User: How can an antibody grip a site that combines an acidic strand, whose backbone needs hydrogen-bond partners, with a helix rich in flexible, positively charged side chains? The target is a BrnT family toxin from Actinomycetota, and the binder is an antibody Fv.

Target sequence: MEIHSSALKHGVAVEDIEHAVRNAMVTDELDDDLRLYVGATRSASLLEVIVVVRGGKRSELAIHAKPMRKKYRRLLAGG

Starting Fv: VH: EVQLVESGGGLIQPGGSLRLSCVVSGFTFSLTGMSWIRQAPGKGLEWVSVIASNGRTSYADSVKGRFTISRDSSQNTLYLQMNSLRAEDTAVYYCARGPDYFRAWGQGTLVTVSS VL: DIQMTQSPSPLSASVGDRVTITCQASQDIDNDLNWYQQKPGKAPKLLIHDTSSLQAGVPSRFSGSGSGTDFTFTISSLQPEDIATYYCQQDDDTTTTFGGGTKVEIK

Predicted structure:
């Protein structure tokens, strides 16, 4: 997975983005070939990461990463 | 092309049970949060339930303990099991793609709960 | 639960008019506000998500703005095919709620 510079503007380290995506707790398929991942950093804080997903072998590109918004809490807590 | 098709609605007496189905295509079902939304005749929209891609669920207080959302990813089918039905559950039930905002909707299936 | 109050309801306007619908949240919802169009006998259709992000294929005459508790949906020049009921929806917290709807009619 590649990391676009836009994904770094909230100060999240590349390795934390990769960790959160690799160990994602929640995913969602958005429009325009985008995928949402919600997962933990190496220090267990929660991130939301937006990834451009293209069919075939090139390659997921993270374009957005920031601390998880509170609206995703209901998707992490069981009902 | 994204398609969602609900079925299983009908007329039922109070206290009865129904299971709604929603067959989907045109997106990666197993990676997508799915929701049920309902609309009583002549009324507004009410969120009912969500199932996240990891299988976690949430419910509106008005249906908690009576309704169960589930999915079978091998059949691309979302379900809503409705038990202990009440007159106020009368509505068109829509399935929708999305856990937070609803990006695509089925045409709906009518559930009528009447003695 | 977060209450969503829409106004006006109903709304009458002429073709070509600028139409403005407001939605007020009972607490701060940041920019987590979405807009739907529903025509009679049809399922709702998402027009705008996250306050101002227009869905693909939605005409540019539709727009959204606001933040916090006060949000506005605008049709810059009303067309005959825009006759519908419009709903706001917050997705900020553990539940999601819709506004009561605004039925837009032609004078």
């Amino acid at each position: 997975m590649e990391i676009h510079s836009s994904a770094l503007k909230h100060g999240v380290a590349v390795e934390d983005i990769e960790h959160a995506v690799r160990n994602a707790m929640v995913t969602d398929e958005l429009d325009d070939d985008l995928r949402l991942y919600v997962g933990a950093t190496r220090s267990a804080s929660l991130l939301e990461v937006i990834v451009v997903v293209r069919g075939g072998k090139r390659s997921e590109l993270a374009i957005h990463a920031k601390p998880m918004r509170k609206k995703y809490r209901r998707l992490l807590a069981g009902g | 092309e994204v398609q969602l098709v609900e079925s299983g609605g009908g007329l039922i007496q109070p206290g009865g049970s129904l299971r709604l189905s929603c067959v989907v295509s045109g997106f990666t079902f197993s990676l997508t949060g799915m929701s049920w939304i309902r609309q009583a005749p002549g009324k507004g929209l009410e969120w009912v339930s969500v199932i996240a891609s990891n299988g976690r669920t949430s419910y509106a207080d008005s249906v908690k303990g009576r309704f169960t959302i589930s999915r079978d990813s091998s059949q691309n089918t979302l379900y809503l099991q409705m038990n202990s039905l009440r007159a106020e559950d009368t509505a068109v039930y829509y399935c929708a793609r999305g856990p937070d905002y609803f990006r695509a909707w089925g045409q709906g299936t009518l559930v009528t709960v009447s003695s | 639960d977060i209450q969503m109050t829409q106004s006006p309801s109903p709304l009458s306007a002429s073709v070509g008019d600028r139409v403005t619908i407001t939605c007020q949240a009972s607490q701060d919802i940041d920019n987590d506000l979405n807009w739907y169009q529903q025509k009679p006998g049809k399922a709702p259709k998402l027009l705008i998500h996250d306050t101002s992000s227009l869905q693909a294929g939605v005409p540019s005459r539709f727009s959204g703005s606001g933040s916090g508790t006060d949000f506005t949906f605008t049709i810059s020049s009303l067309q005959p095919e825009d006759i519908a009921t419009y709903y706001c929806q917050q997705d900020d917290d553990t539940t999601t709620t819709f506004g009561g709807g605004t039925k837009v009619e032609i004078k």

Expert: It has to offer different chemistry to each. The strand includes Thr27, Asp28 and Glu29, and the helix Lys70, Lys71, Arg74 and Leu75. Target residues have no prefix, while H: and L: mark the heavy and light chains, each numbered sequentially. All structures and effects here come from computational prediction, not measurement. Each mutant is compared with the working design, the best so far.

User: What does H:p.Ser53Met do in CDR-H2?

Expert: It is predicted to impair binding greatly. Serine hydrogen-bonds to the side chain and backbone of Thr27. Methionine lacks the hydroxyl, a likely cause, though the mutant has no reliable pose.

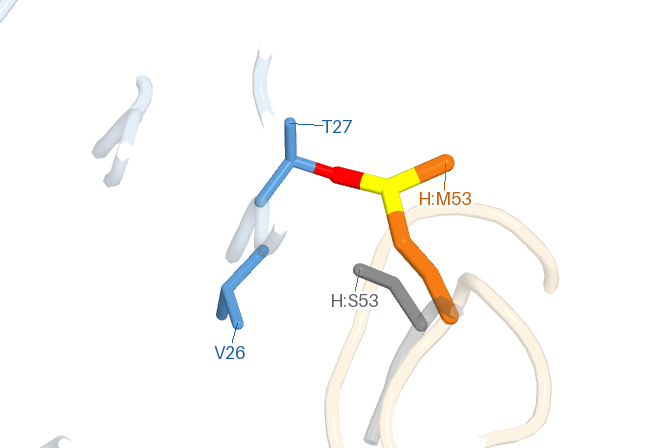
H:p.Ser53Met near Val26 and Thr27, with the old side chain gray, the new one orange and target residues blue. Here and below, any dashes link polar atoms that lie close in one sampled model; the text goes by what most predictions agree on, which may be fewer bonds.

User: And H:p.Asn54Ile, next door?

Expert: Predicted binding is weaker. Asparagine hydrogen-bonds to the Met25 backbone, which an isoleucine side chain cannot do. The mutant's placement is uncertain.

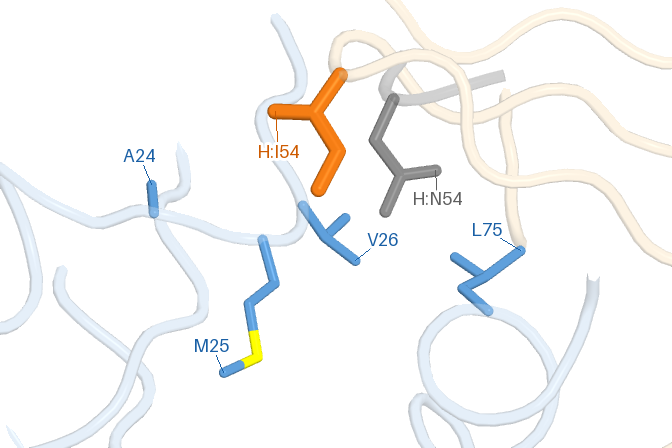
H:p.Asn54Ile beside Met25, Val26 and Leu75.

User: What about H:p.Ser58Glu with H:p.Pro99Arg, in CDR-H2 and CDR-H3?

Expert: The pair is computed to be unfavorable. H:Ser58 only grazes Arg74, whereas H:Pro99 rests on Asp28 and Leu75 and bonds to Arg74 through its backbone. Arginine may disrupt that fit, but the pose is unreliable and either substitution could be responsible.

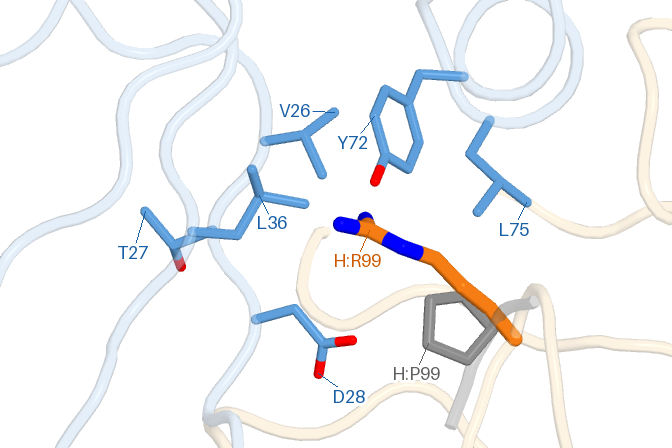
H:p.Pro99Arg amid Asp28, Tyr72 and Leu75.

User: How does L:p.Asp93Ser fare in CDR-L3?

Expert: Predicted binding is essentially unchanged, and aspartate stays. Serine gives up a salt bridge to Arg73 and a backbone hydrogen bond to Arg74, so these seem dispensable.

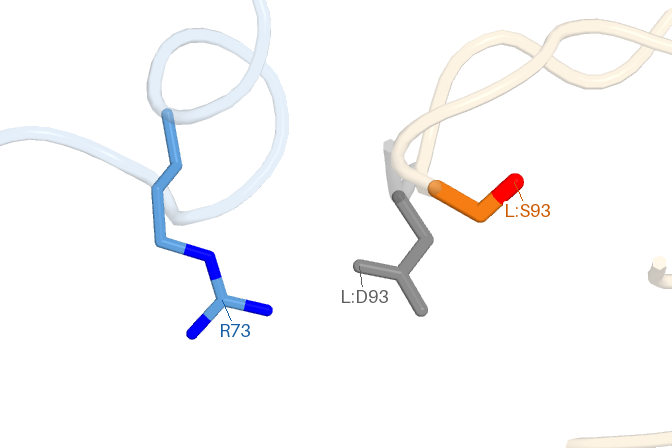
L:p.Asp93Ser beside Arg73.

User: And H:p.Thr32Ser in CDR-H1?

Expert: It is predicted to improve binding and joins the working design. Both residues only brush Asp28 and Glu29, but H:Leu31 now packs against Arg35 and H:Asn54 against Val26, while L:Asp93 loses its backbone bond to Arg74. Removing a methyl may let the loop settle.

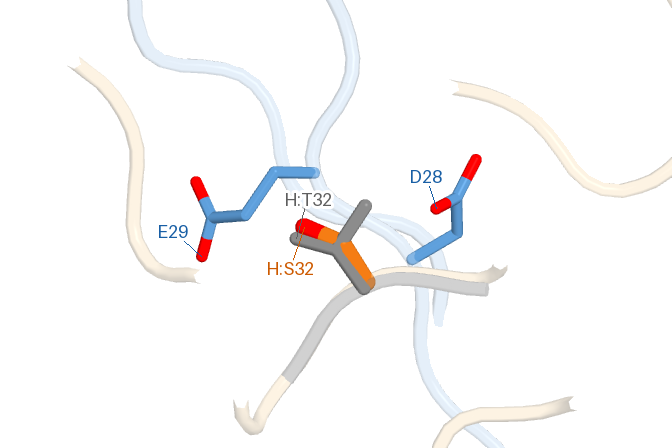
H:p.Thr32Ser near Asp28 and Glu29.

User: What about L:p.Asp92Leu with L:p.Thr94Val, in CDR-L3?

Expert: The predicted effect is positive, and both are kept. Leucine still lies against Lys70, without aspartate's salt bridge there or its backbone bond to Lys71. Valine packs against Arg74, which threonine hardly reached, and Leu75. Nearby aspartates gain salt bridges too. Lysine and arginine have long hydrocarbon stems that may suit nonpolar partners, though the credit cannot be divided.

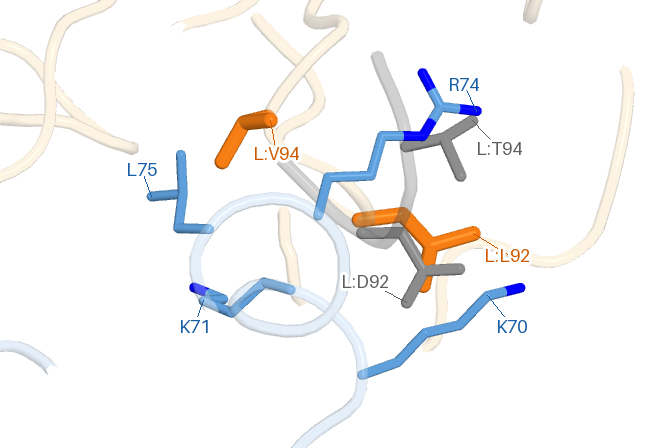
L:p.Asp92Leu and L:p.Thr94Val with Lys70, Lys71, Arg74 and Leu75.

User: And H:p.Pro99Gln with L:p.Leu92Phe?

Expert: Together they are predicted to impair binding. Glutamine keeps the Asp28 contact and adds Leu75, but phenylalanine leaves Lys70, and L:Asp32 loses its bridge to Lys71. Lost packing or lost proline rigidity could be the cause.

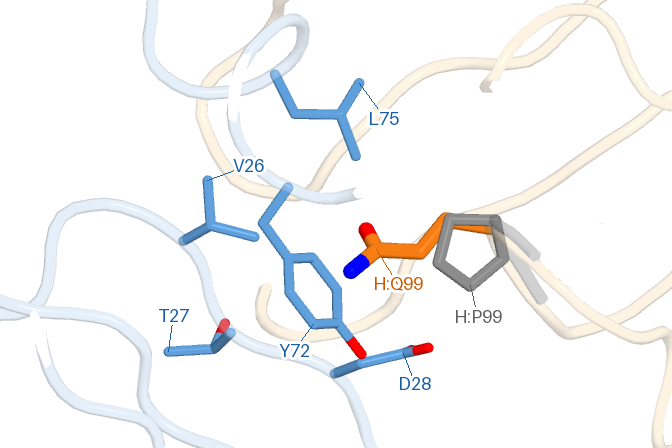
H:p.Pro99Gln amid Asp28, Tyr72 and Leu75.

User: What does L:p.Asp50Gln do in CDR-L2?

Expert: It is computed to be neutral and is not adopted. Glutamine merely skims Arg69, and Lys71 loses its bridges to both this position and L:Asp32. Its remaining partners, H:Asp100 and L:Asp91, may suffice.

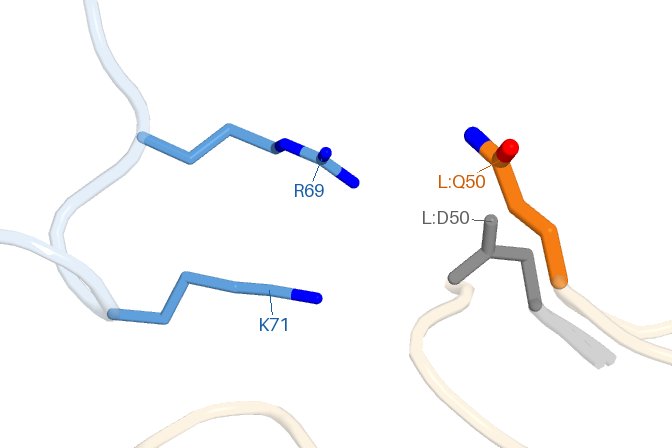
L:p.Asp50Gln near Arg69 and Lys71.

User: How about H:p.Phe27Tyr with H:p.Arg97Asp, in CDR-H1 and CDR-H3?

Expert: Predicted binding is far weaker, with no dependable pose. H:Phe27 scarcely meets Glu29, while H:Arg97 bonds to the Glu29 backbone and pairs with Asp31. Aspartate would plausibly repel this acidic stretch, but tyrosine may also contribute.

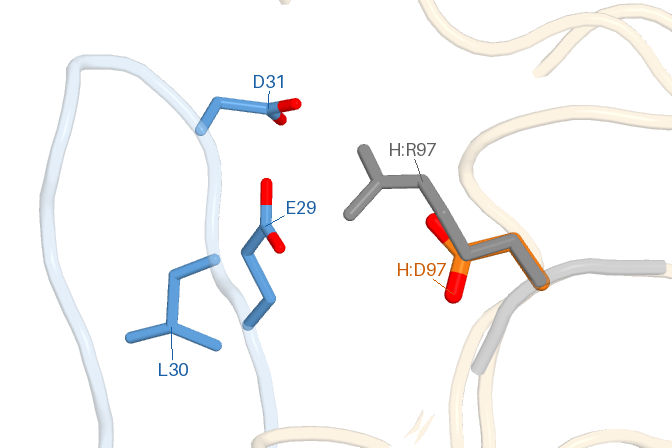
H:p.Arg97Asp, overlaid on the earlier design's pose, with Glu29, Leu30 and Asp31.

User: And H:p.Ser32Asn with H:p.Ala52Ile, in CDR-H1 and CDR-H2?

Expert: The predicted effect is negative. Asparagine gains a hydrogen bond to Glu29, and isoleucine adds Val26 to alanine's Leu75 contact. However, H:Arg97 loses its bridge to Asp31, and H:Asn54 its bond to the Leu75 backbone. The added bulk may displace these neighbors.

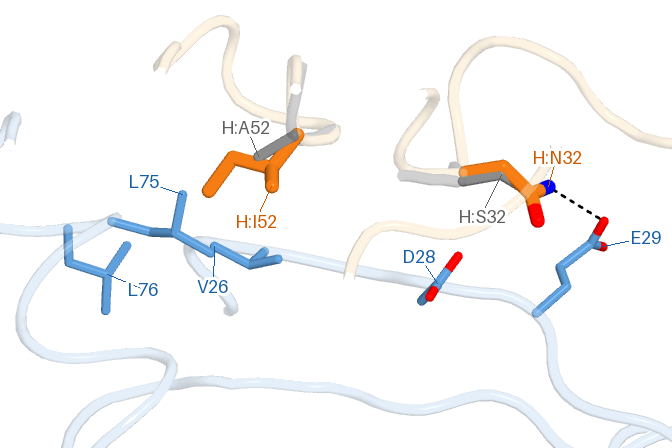
H:p.Ser32Asn and H:p.Ala52Ile with Val26, Asp28, Glu29 and Leu75.

User: What of H:p.Ser53Gly with H:p.Asp100Glu, in CDR-H2 and CDR-H3?

Expert: This mutant is computed to be strongly unfavorable. Glutamate keeps the Lys71 bridge and also reaches Arg69 and Tyr72. Glycine retains only a backbone bond to Thr27, and H:Leu31 shifts its backbone bonding from Thr27 and Asp28 to Glu29. As with methionine, the missing hydroxyl is a suspect, though it is not isolated here.

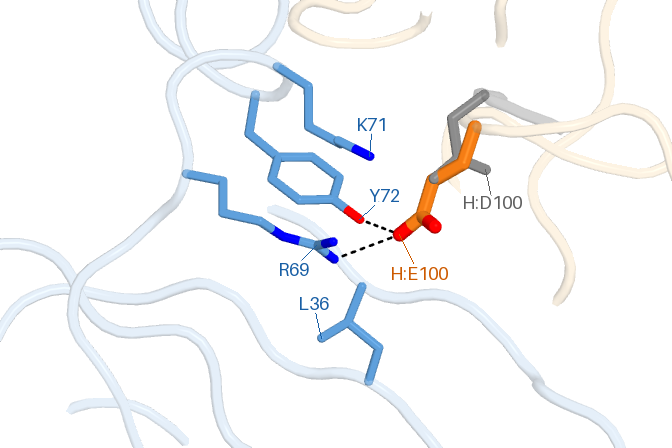
H:p.Asp100Glu with Arg69, Lys71 and Tyr72.

User: And H:p.Ser32Gln with L:p.Val94Leu?

Expert: They are predicted to impair binding severely. Glutamine bonds to Asp28 and Glu29, but H:Arg103 loses its bridge to Asp28. Leucine keeps valine's Leu75 contact and loses Arg74, while L:Leu92 leaves Lys70. Either larger residue may be crowding the interface.

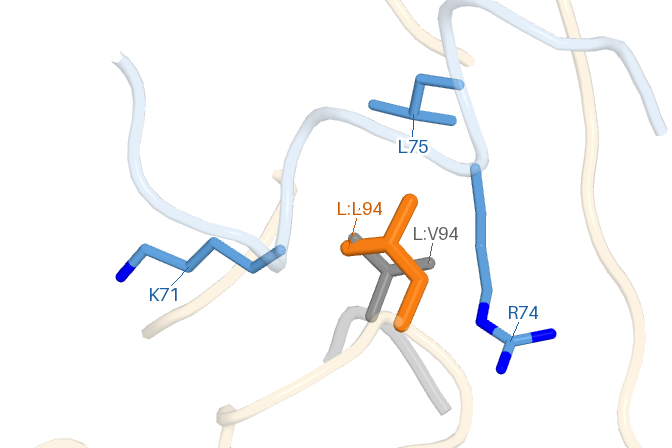
L:p.Val94Leu with Lys71, Arg74 and Leu75.

User: What does H:p.Phe27His do?

Expert: Predicted binding is much weaker. Phenylalanine's faint touch on Glu29 disappears, as does the packing of L:Leu92 on Lys70. These contacts hardly explain so large an effect; the nonpolar ring may support CDR-H1 from within.

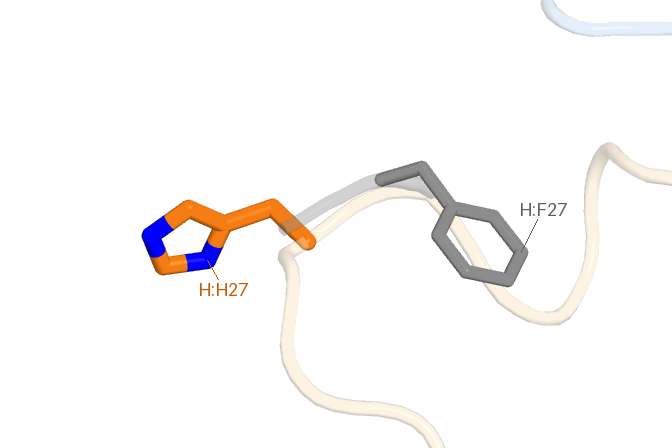
H:p.Phe27His, with the old binder overlaid on the new pose and no target residue close enough to draw.

User: And H:p.Ser32Thr?

Expert: This reversion is computed to be unfavorable. Both residues just brush Asp28 and Glu29, so contacts give no explanation. A preference for a small side chain would fit the threonine, asparagine and glutamine mutants alike.

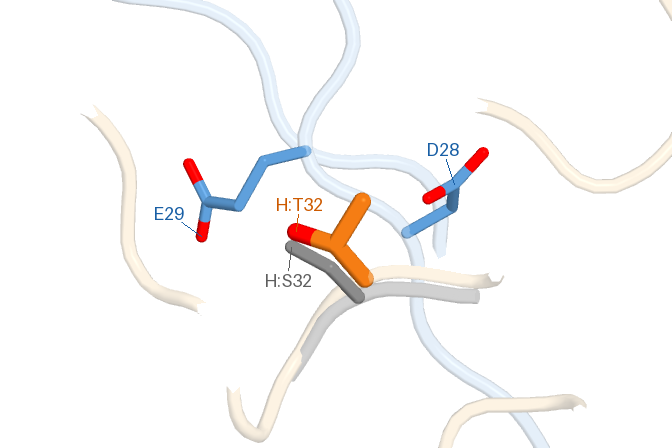
H:p.Ser32Thr near Asp28 and Glu29.

User: How about L:p.Asp91Tyr in CDR-L3?

Expert: The predicted effect is strongly negative. Tyrosine replaces a salt bridge to Lys71 with packing, and L:Asp32 loses its bridge as well. The lysine's charged tip seems to need a compact acid here, more than at L:Asp50.

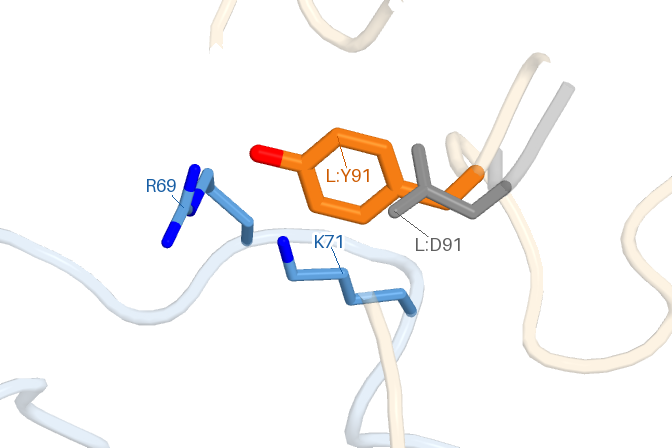
L:p.Asp91Tyr beside Arg69 and Lys71.

User: And H:p.Gly33Ala in CDR-H1?

Expert: It is predicted to impair binding greatly, and no trustworthy pose emerges. Glycine's backbone hydrogen-bonds to Asp28. Even a methyl may block that approach or strain the loop.

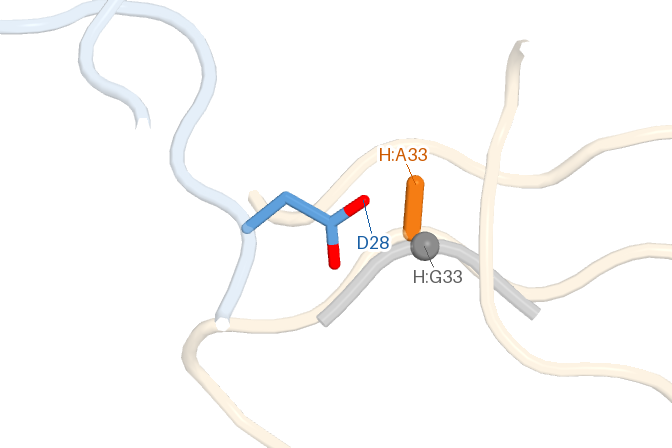
H:p.Gly33Ala beside Asp28.

User: What about L:p.Thr96Leu in CDR-L3?

Expert: Predicted binding is much stronger, so it is kept. Threonine has no lasting target contact, whereas leucine packs against Arg74. H:Pro99 also regains its Leu75 packing and backbone bond to Arg74. Better enclosure of that arginine seems to outweigh the salt bridges lost by L:Asp32 and L:Asp93.

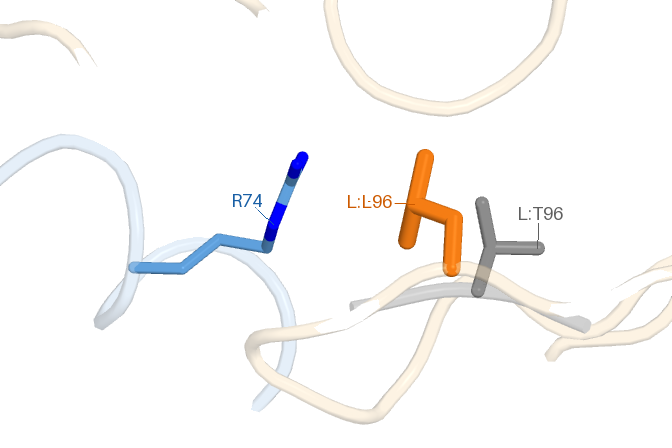
L:p.Thr96Leu beside Arg74.

User: Which design is best overall, and what does this target want?

Expert: The best carries H:p.Thr32Ser, L:p.Asp92Leu, L:p.Thr94Val and L:p.Thr96Leu. Its predicted binding is far stronger than at the start, with a confidently modelled interface.

Final Fv: VH: EVQLVESGGGLIQPGGSLRLSCVVSGFTFSLSGMSWIRQAPGKGLEWVSVIASNGRTSYADSVKGRFTISRDSSQNTLYLQMNSLRAEDTAVYYCARGPDYFRAWGQGTLVTVSS VL: DIQMTQSPSPLSASVGDRVTITCQASQDIDNDLNWYQQKPGKAPKLLIHDTSSLQAGVPSRFSGSGSGTDFTFTISSLQPEDIATYYCQQDLDVTLTFGGGTKVEIK

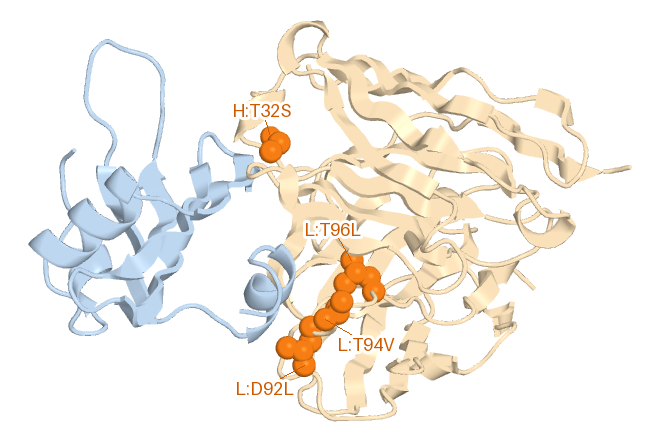
The final complex, with the target pale blue, the binder pale orange and side chains that differ from the start as orange spheres.

Along the strand, the predictions favor close hydrogen bonding: tiny H:Gly33 at Asp28, small H:Ser32 beside it, a hydroxyl at H:Ser53 for Thr27 and an amide at H:Asn54 for the Met25 backbone, with nonpolar H:Phe27 apparently supporting CDR-H1. H:Arg97 and H:Arg103 supply positive charge for Asp31 and Asp28.

Along the helix, they favor an acid at L:Asp91 for Lys71 and aliphatic side chains around Lys70 and Arg74, most clearly L:Leu96, along with the pair L:Leu92 and L:Val94. The charges of L:Asp50 and L:Asp93 appear optional. The predictions argue against bulk at H:Ser32 or H:Gly33, a ring at L:Asp91, and new contacts that come at the cost of the strand's existing hydrogen bonds and salt bridges.